# Fitting a nanobody to a bacterial DUF3223 protein

This site on a bacterial DUF3223 domain-containing protein posed a mixed chemical problem. Nonpolar side chains from a helix and nearby loops lay among charged residues, so a binder had to cover a greasy surface without stranding the polar groups around it. All structures and outcomes described here came from computational predictions assessed at the interface, and none was measured.

Target sequence: MARGRPVILKTRSFDKKGDASKYFAEMLNRYRPGETVSEEDALDLASLLERHPESVEKIGDGIHHFEVQAADYATQCFRVVRLDGTWDKFSYHTCISTEPALVD

Starting nanobody: EVQLVESGGGLVQPGGSLRLSCAASGFTISSYSMSWVRQAPGKGLEWIGTINLIESIYYNPSLKSLVTISRDNSKNTLYLQMNSLRAEDTATYYCAASTHIFGNRSISYLEYWGQGTTVTVSS

Structure prediction before any mutation:
């Protein structure tokens, strides 16, 4: 049994969950709260968000863009901004740890 | 100059199938969110579905079982496969593009539109 399972996104793949976690942690750290995520990074975030168990609810009628927002204890997290202007935060850890039902 | 040209419309019997094409020029369709929208005579616009830059496809739930969206990036062409057609599927079918990477169910962000191709489902 492999020690870690790969994380396969439509935009890129990672050999292990730890590699994906590092990638998205580094992405998040390139931004400050209130900033809009670049279009290039947004492709990876959109692909990641599809893995989220609540992805249908978080995406809603469609994704307009992603932002970074302040979180508890002086940390930050990603948020998805929908086409209707509403938004929700999401954890990239949750997205990575969730196994997509259709991938195997 | 950006152009979208739909083709493949025509007369079809109920229960039949039809594949519509949308040829794009002046831009690369893989760089945009591409949508199909239809308008029945005397009705408003109805979103059919969207394929985005990461190849995720979203459908209008009421049409999901009847349609399949695909694209061929090497031909710069978007497709709509329609099956089990009914009289209420008679409409002008448009392809459209949006610069928003992940535009889905909303037609308000569709910036470039084709002229439309008419499908008539007639008994």
């Amino acid at each position: 049994m492999a020690r870690g399972r790969p994380v396969i996104l439509k935009t890129r793949s990672f050999d292990k969950k730890g590699d994906a976690s590092k990638y998205f942690a580094e992405m998040l750290n390139r931004y400050r709260p209130g900033e809009t995520v670049s279009e290039e990074d947004a492709l990876d975030l959109a692909s990641l968000l599809e893995r989220h168990p609540e992805s249908v609810e978080k995406i809603g009628d469609g994704i307009h863009h992603f932002e970074v927002q302040a979180a508890d204890y002086a940390t930050q997290c990603f948020r998805v901004v929908r086409l209707d202007g509403t938004w929700d935060k999401f954890s990239y850890h949750t997205c990575i740890s969730t196994e997509p039902a259709l991938v195997d | 100059e950006v152009q979208l040209v739909e083709s493949g419309g025509g007369l079809v019997q109920p229960g039949g199938s039809l594949r519509l094409s949308c040829a794009a020029s002046g831009f690369t369709i893989s760089s945009y969110s591409m949508s199909w929208v239809r308008q029945a005579p005397g009705k408003g616009l109805e979103w059919i579905g969207t394929i985005n830059l990461i190849e995720s496809i979203y459908y209008n739930p009421s049409l999901k079982s009847l349609v399949t969206i695909s694209r061929d990036n090497s031909k710069n062409t978007l497709y709509l496969q329609m099956n089990s057609l009914r009289a209420e599927d008679t409409a002008t079918y448009y392809c459209a593009a949006s610069t928003h990477i992940f535009g889905n169910r909303s037609i308000s962000y569709l910036e470039y539109w084709g002229q439309g191709t008419t499908v008539t489902v007639s008994s």

Numbering is sequential along each chain and follows no antibody scheme. Initially, the nanobody's CDR2 lay against the target's helix around Leu43, while CDR3 reached from that helix to the loops bearing Asp61 and Leu83. Each round mutated the parent sequence, meaning the best design up to that point.

## Round 1: H100A and F102M

In CDR3, H100A removed a ring resting on the target's His64, and F102M replaced one lying against its Ala42, Leu43, Ala46 and Ile63. Applied to this binder, the pair was predicted to be highly beneficial for binding, and both mutations were carried forward.

Ala100 met the target's Leu83, and Met102 its Glu50 and Ile63. The binder's Ile101 and Met102 formed main-chain hydrogen bonds with Ile63, and its Asn104 bonded to the backbone of target Gly60, although Arg105 lost its backbone bond to target Asp61. Shedding the rings probably let the loop settle against the target's main chain, but neither mutation could be credited alone.

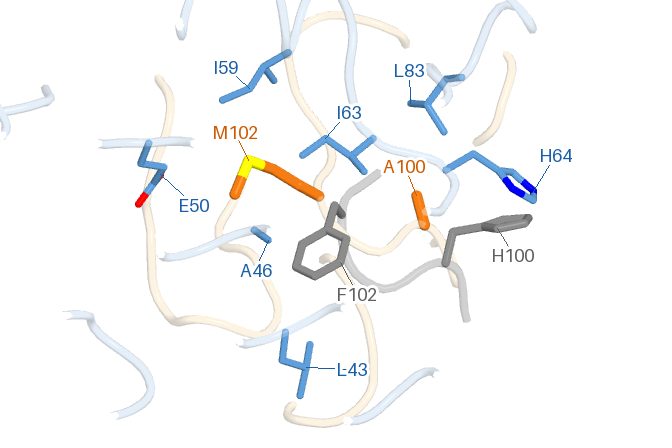
F102M and H100A near target Glu50, Ile63, His64 and Leu83, with old side chains gray, new ones orange and target residues blue. Each close-up shows one of several predicted models, with close polar atoms joined by dashes; the discussion ignores those that don't recur across predictions.

## Round 2: A100G and I101G

A100G removed the methyl touching the target's Leu83, and I101G the side chain against its Ala42, Ile63 and His64. Judged against the parent sequence, the variant's predicted hold was far looser.

The glycines only grazed the target, and the backbone bond from position 101 to Ile63 disappeared. Lost nonpolar contact and a floppier loop were both plausible causes.

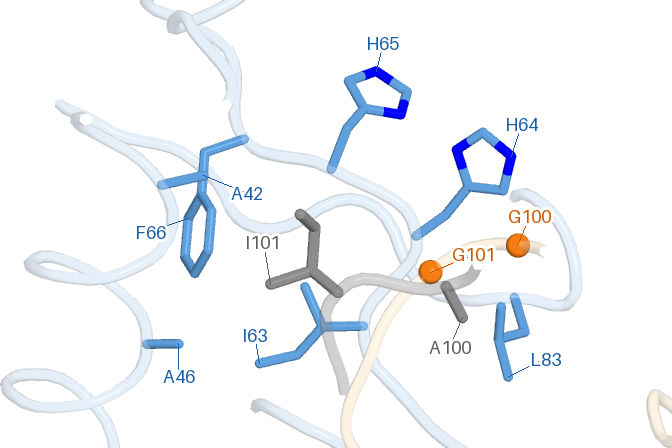
A100G and I101G beside target Ala42, Ile63, His64 and Leu83.

## Round 3: I54V and Y58R

I54V shortened a CDR2 side chain nestled among the target's Thr11, Leu43, Ala46 and Ser47, while Y58R replaced a tyrosine that hydrogen-bonded to its Glu50 and touched its Ile59 and Val103. In this variant, the modelled hold was much weaker.

Val54 no longer reached Ala46 or Ser47. Arg58 made a salt bridge with Glu50 but lacked the ring's packing, so the charge pair apparently could not repay the lost surface.

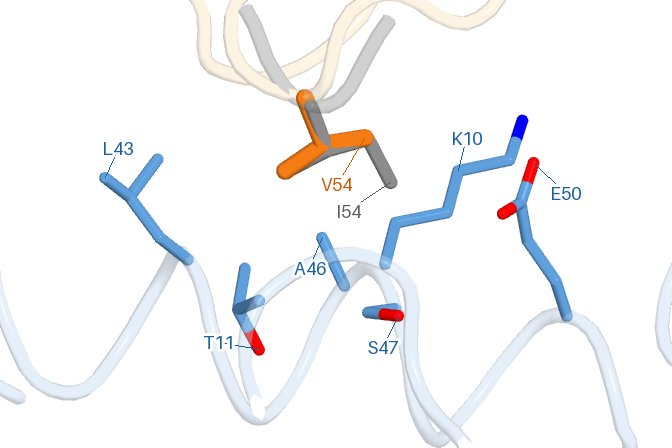
I54V among target Thr11, Leu43, Ala46 and Ser47.

## Round 4: E55G and S106N

E55G removed a glutamate with no consistent partner, and S106N enlarged a serine lying against the target's Asp61. The combination was predicted to benefit binding and became the parent sequence.

Asn106 hydrogen-bonded to Asp61 through both backbone and side chain and reached the target's Leu83, while the binder's Asn104 gave up its backbone bond to Asp61. Gly55 merely brushed target Lys10. The asparagine's bonds offered one explanation, though removing a negative charge near an acidic site may also have helped.

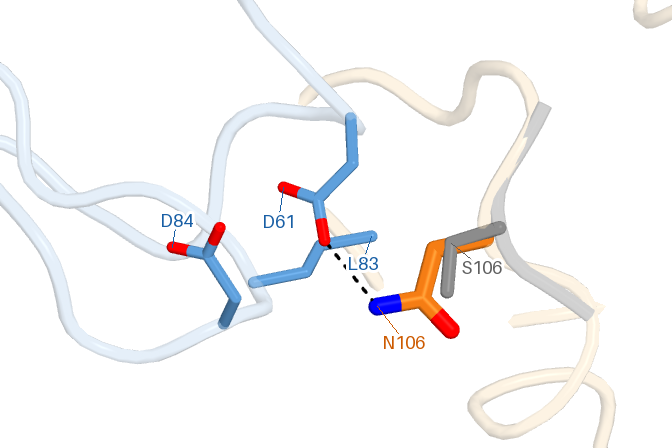
S106N beside target Asp61, Leu83 and Asp84.

## Round 5: N106Y and Y109F

N106Y replaced the amide bonded to the target's Asp61, and Y109F took the hydroxyl from a ring against its His64 and Leu83. Relative to the parent sequence, the computed grip was far looser.

Phe109 kept those neighbours. Tyr106 lay against target Asp61, Leu83 and Asp84 without the asparagine's hydrogen bonds, a loss that a new salt bridge from the binder's Arg105 to Asp61 seemingly failed to offset.

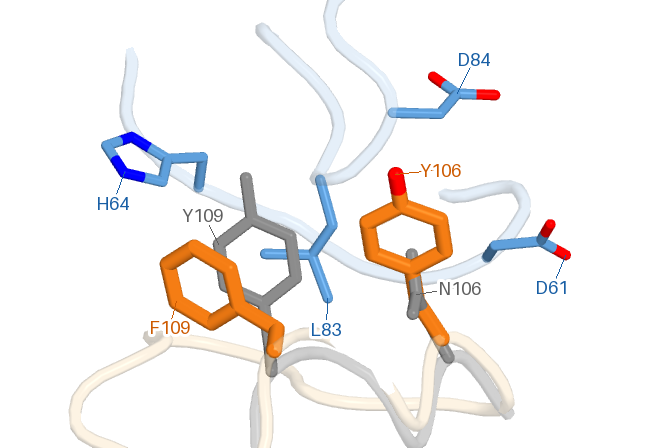
N106Y and Y109F near target Asp61, His64, Leu83 and Asp84.

## Round 6: I54R and Y109G

I54R put a charge where isoleucine met the target's Thr11 and helix, and Y109G deleted the ring against its His64 and Leu83. The binder's predicted hold became much weaker.

The variant could not be placed reliably, leaving no contacts to interpret. Crowding an arginine into a snug site and stripping aromatic surface could each have been costly.

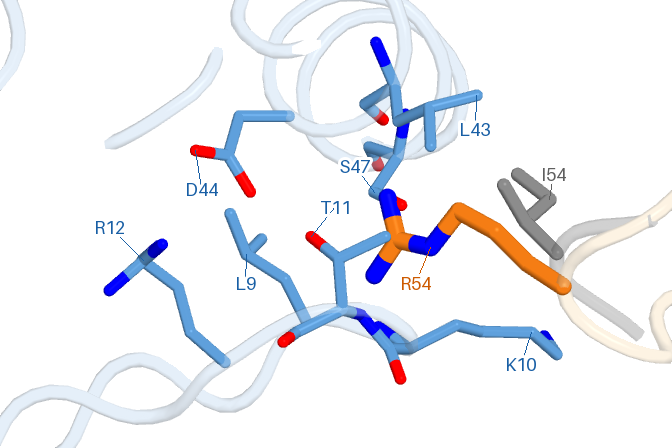
I54R, overlaid on the parent's pose, near target Thr11, Leu43 and Ser47.

## Round 7: L53E and N104L

L53E replaced a leucine touching the target's Leu43, and N104L an asparagine that bonded to its Gly60 backbone and leaned on Asp61. Together they were predicted to be severely detrimental to binding.

No dependable binding geometry emerged. Glutamate might have been repelled by the target's nearby Glu39, and a leucine side chain had no hydrogen bond to offer.

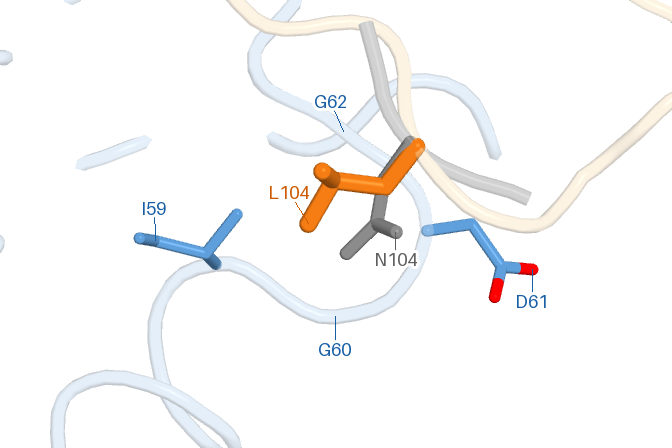
N104L beside target Ile59, Gly60, Asp61 and Gly62.

## Round 8: I54W and R105H

I54W enlarged the residue against the target's Thr11 and helix, while R105H replaced an arginine bonded to its Gly60 backbone and resting on Asp61. Compared with the parent sequence, the expected hold was far looser.

The model left the binder's position uncertain. The indole may have been too bulky, but its effect could not be separated from the arginine's loss.

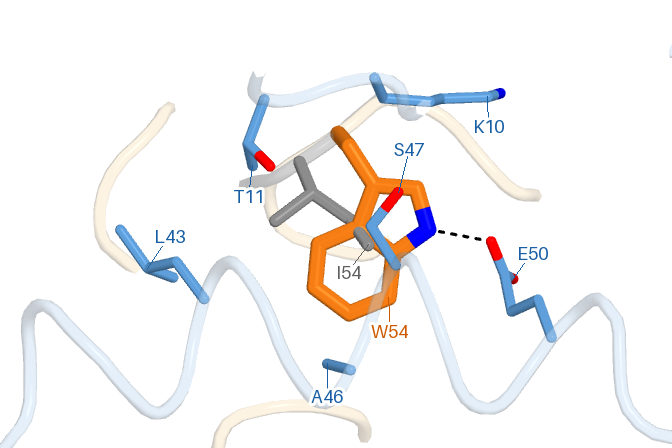
I54W near target Thr11, Leu43, Ala46 and Ser47.

## Round 9: N106D

N106D alone turned the amide that bonded to the target's Asp61 and touched its Leu83 into a carboxylate. In this variant, the computed hold was much weaker.

Asp106 scarcely reached Asp61, and the binder's Ile101 slipped off target Ala42 and His64. With shape nearly unchanged, the likely cause was chemical: a hydrogen-bond donor had become a negative charge facing another.

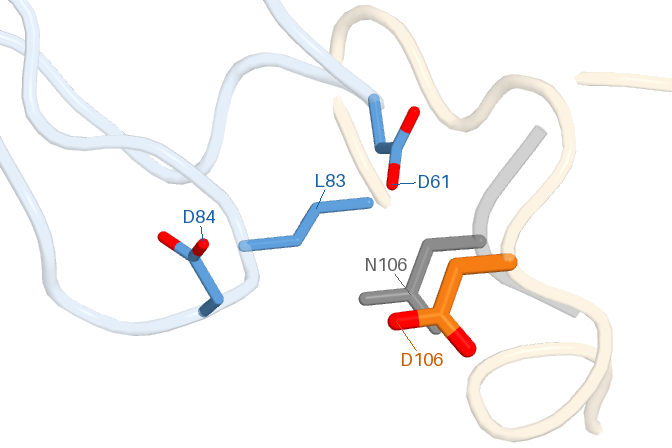
N106D beside target Asp61, Leu83 and Asp84.

## Round 10: L53R

L53R put a long, positive side chain in place of the leucine touching the target's Leu43. The mutation was predicted to be beneficial for binding and joined the parent sequence.

Arg53 kept the Leu43 contact and added packing and a salt bridge with target Glu39, while the binder's Ser56 regained a hydrogen bond to target Lys10. Arginine's aliphatic stem probably did the leucine's job while its tip reached a complementary charge.

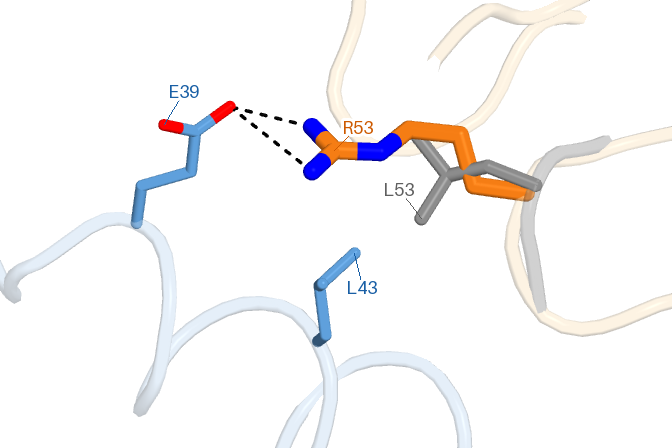
L53R beside target Glu39 and Leu43.

## Round 11: A100H and I101G

A100H restored histidine where alanine touched the target's Leu83, and I101G removed the side chain against its Ala42, Ile63 and His64. Set against the parent sequence, the modelled grip was far looser.

No trustworthy arrangement of the complex resulted. Round 2 had also included I101G, which cast suspicion on the glycine without isolating it.

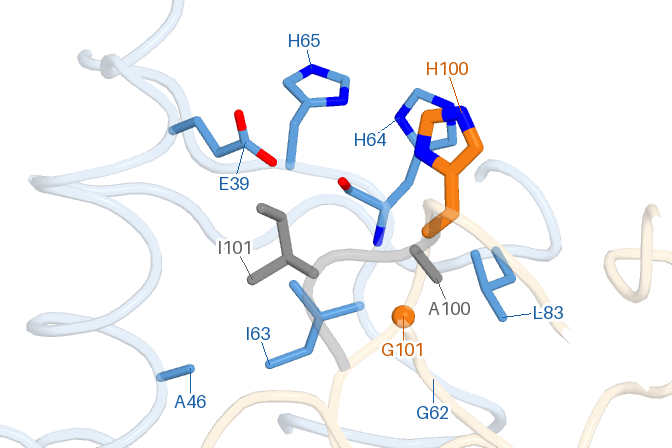
A100H and I101G, overlaid on the parent's pose, near target Ile63, His64 and Leu83.

## Round 12: I54Y and N104K

I54Y replaced the isoleucine now touching the target's Lys10, Thr11, Leu43, Ala46 and Ser47, and N104K the asparagine bonded to its Gly60 backbone. With these mutations, the predicted hold was much weaker.

Tyr54 hydrogen-bonded to target Glu50 but left Thr11, and Lys104 traded the Gly60 bond for a main-chain bond with target Asp61. The binder's Arg53 lost its packing and Ser56 its Lys10 bond, suggesting that the ring had displaced CDR2.

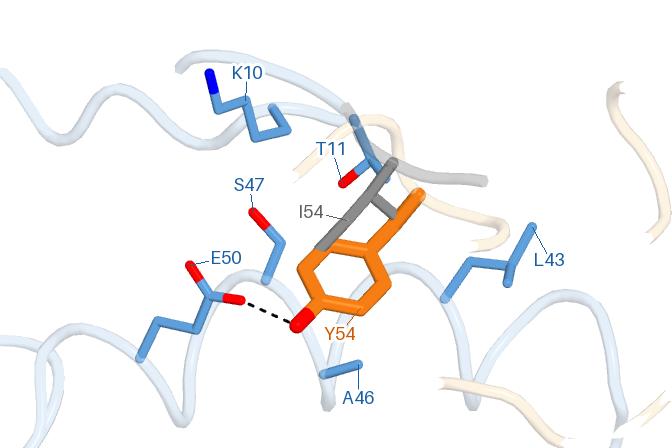
I54Y among target Lys10, Thr11, Leu43 and Glu50.

## Round 13: I101G and R105G

I101G stripped the side chain against the target's Ala42, Ile63 and His64, and R105G the one beside its Gly60 and Asp61. Applied together, they were predicted to harm binding greatly.

The binder's placement was too uncertain to read. Added flexibility and lost bulk may have kept CDR3 from holding its bound shape.

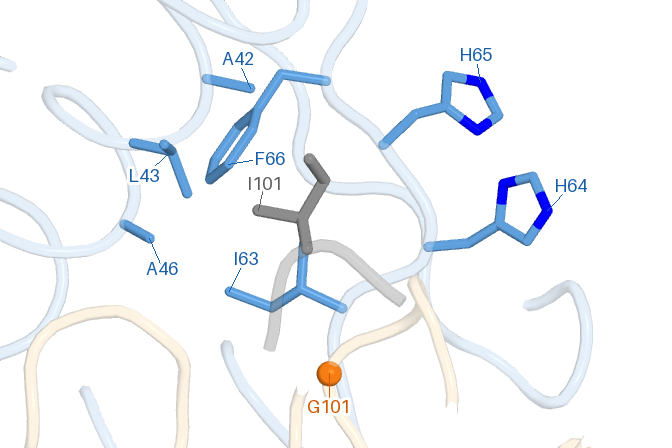
I101G, overlaid on the parent's pose, near target Ala42, Ile63 and His64.

## Round 14: R53K and I54Y

R53K changed the salt-bridge partner of the target's Glu39, and I54Y replaced the isoleucine between its Thr11 and helix. Judged against the parent sequence, the computed hold was far looser.

The prediction gave no reliable complex. Since lysine preserved the charge and tyrosine had also featured in round 12, the ring was the likelier culprit.

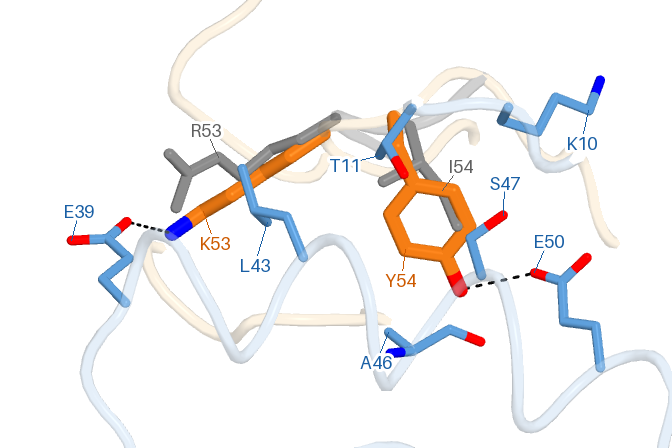
R53K and I54Y near target Thr11, Glu39, Leu43 and Glu50.

## Round 15: S56Q

S56Q lengthened the small residue hydrogen-bonded to the target's Lys10 and Glu50. In this variant, the expected hold was much weaker.

This mutation alone left the model without a credible binding mode. Glutamine could also form hydrogen bonds, so serine's short reach was probably what mattered.

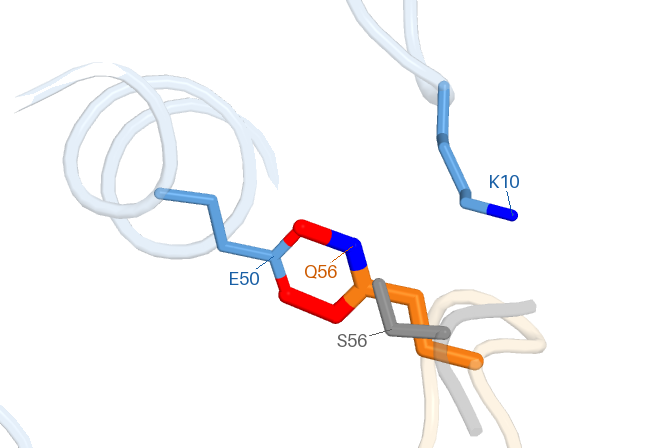
S56Q beside target Lys10 and Glu50.

## Round 16: I54L and I101Y

I54L moved the branch point of the side chain against the target's Thr11 and helix, while I101Y put a ring where isoleucine met its Ala42, Ile63 and His64. The pair was predicted to be strongly detrimental to binding.

No contacts could be assigned with confidence. Both replacements were largely hydrophobic, hinting that shape mattered at one or both positions.

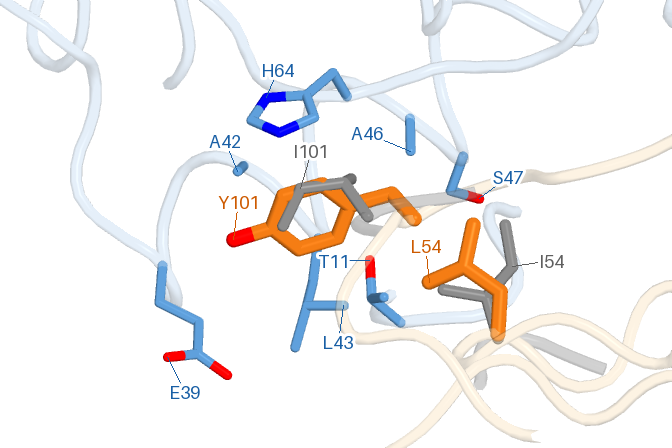
I54L and I101Y near target Thr11, Ala42, Leu43 and His64.

## Round 17: I101L and M102I

I101L reshaped the residue against the target's Ala42, Ile63 and His64, and M102I shortened the one spanning its Ala46, Glu50, Ile59 and Ile63. Beside the parent sequence, the variant's predicted hold was looser, though the drop was milder than the earlier ones.

Both residues kept their backbone bonds to Ile63. Leu101 exchanged His64 for target Leu43, Ala46 and Phe66, Ile102 lost Glu50 and Ile59, and the binder's Asn106 lost its backbone bond to target Asp61. The surviving pairing with Ile63 may have limited the damage.

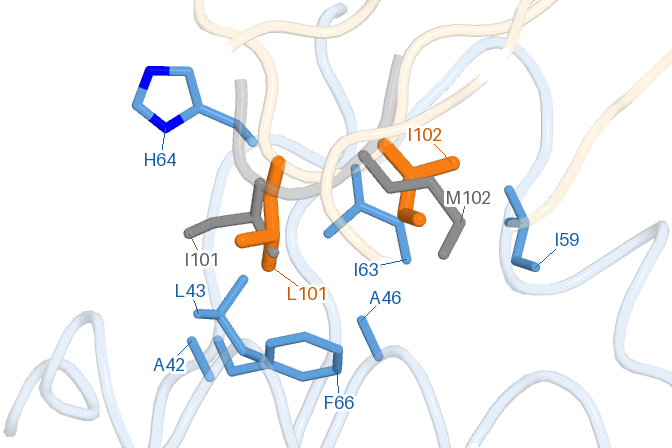
I101L and M102I among target Ala46, Ile59, Ile63 and Phe66.

## Round 18: I101P and R105Y

I101P altered a residue whose backbone bonded to the target's Ile63, and R105Y replaced the arginine at its Gly60 and Asp61. Here the modelled hold was much weaker.

The binder took up no well-defined position. Proline, rigid and lacking an amide hydrogen, could have disrupted the main-chain pairing, though the tyrosine may have contributed.

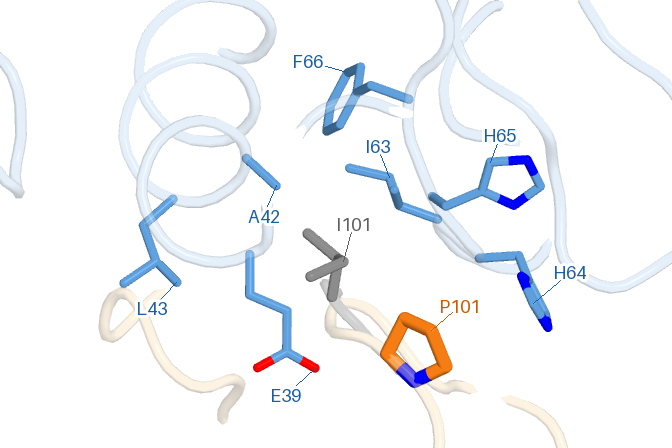
I101P near target Ala42, Ile63 and His64.

## What the target wanted from a binder

The best design was the round 10 variant, carrying L53R, E55G, H100A, F102M and S106N. It was predicted to bind far better than the start, with a confidently modelled interface.

Final sequence: EVQLVESGGGLVQPGGSLRLSCAASGFTISSYSMSWVRQAPGKGLEWIGTINRIGSIYYNPSLKSLVTISRDNSKNTLYLQMNSLRAEDTATYYCAASTAIMGNRNISYLEYWGQGTTVTVSS

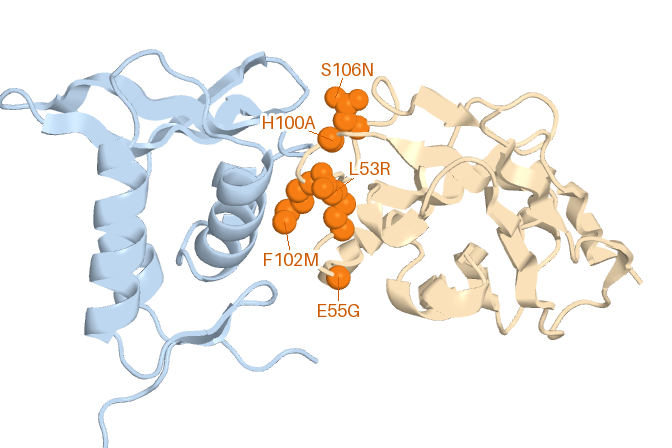
The whole final complex, with the target pale blue, the binder pale orange and side chains that differ from the start as orange spheres.

In CDR2, the predictions favored Arg53 to cover the target's Leu43 and pair with its Glu39, and Ile54 to fit between its Thr11 and helix. They also favored a small Ser56 bonded to target Lys10 and Glu50, with the binder's Tyr58 sharing that glutamate.

In CDR3, they favored a small Ala100 followed by nonpolar Ile101 and Met102, whose backbones paired with target Ile63. The binder's Asn104, Arg105 and Asn106 supplied hydrogen bonds to the target's Gly60 and Asp61, while Tyr109 covered target Leu83 and bonded to its backbone.

The clearest things to avoid, each tested alone, were aspartate at binder position 106 and the longer glutamine at 56. Paired mutations also argued, less directly, against replacing Ile54 or putting glycine, proline or an aromatic ring at 101. A new salt bridge was favored when it preserved the existing packing and hydrogen bonds, and did not rescue variants that gave them up.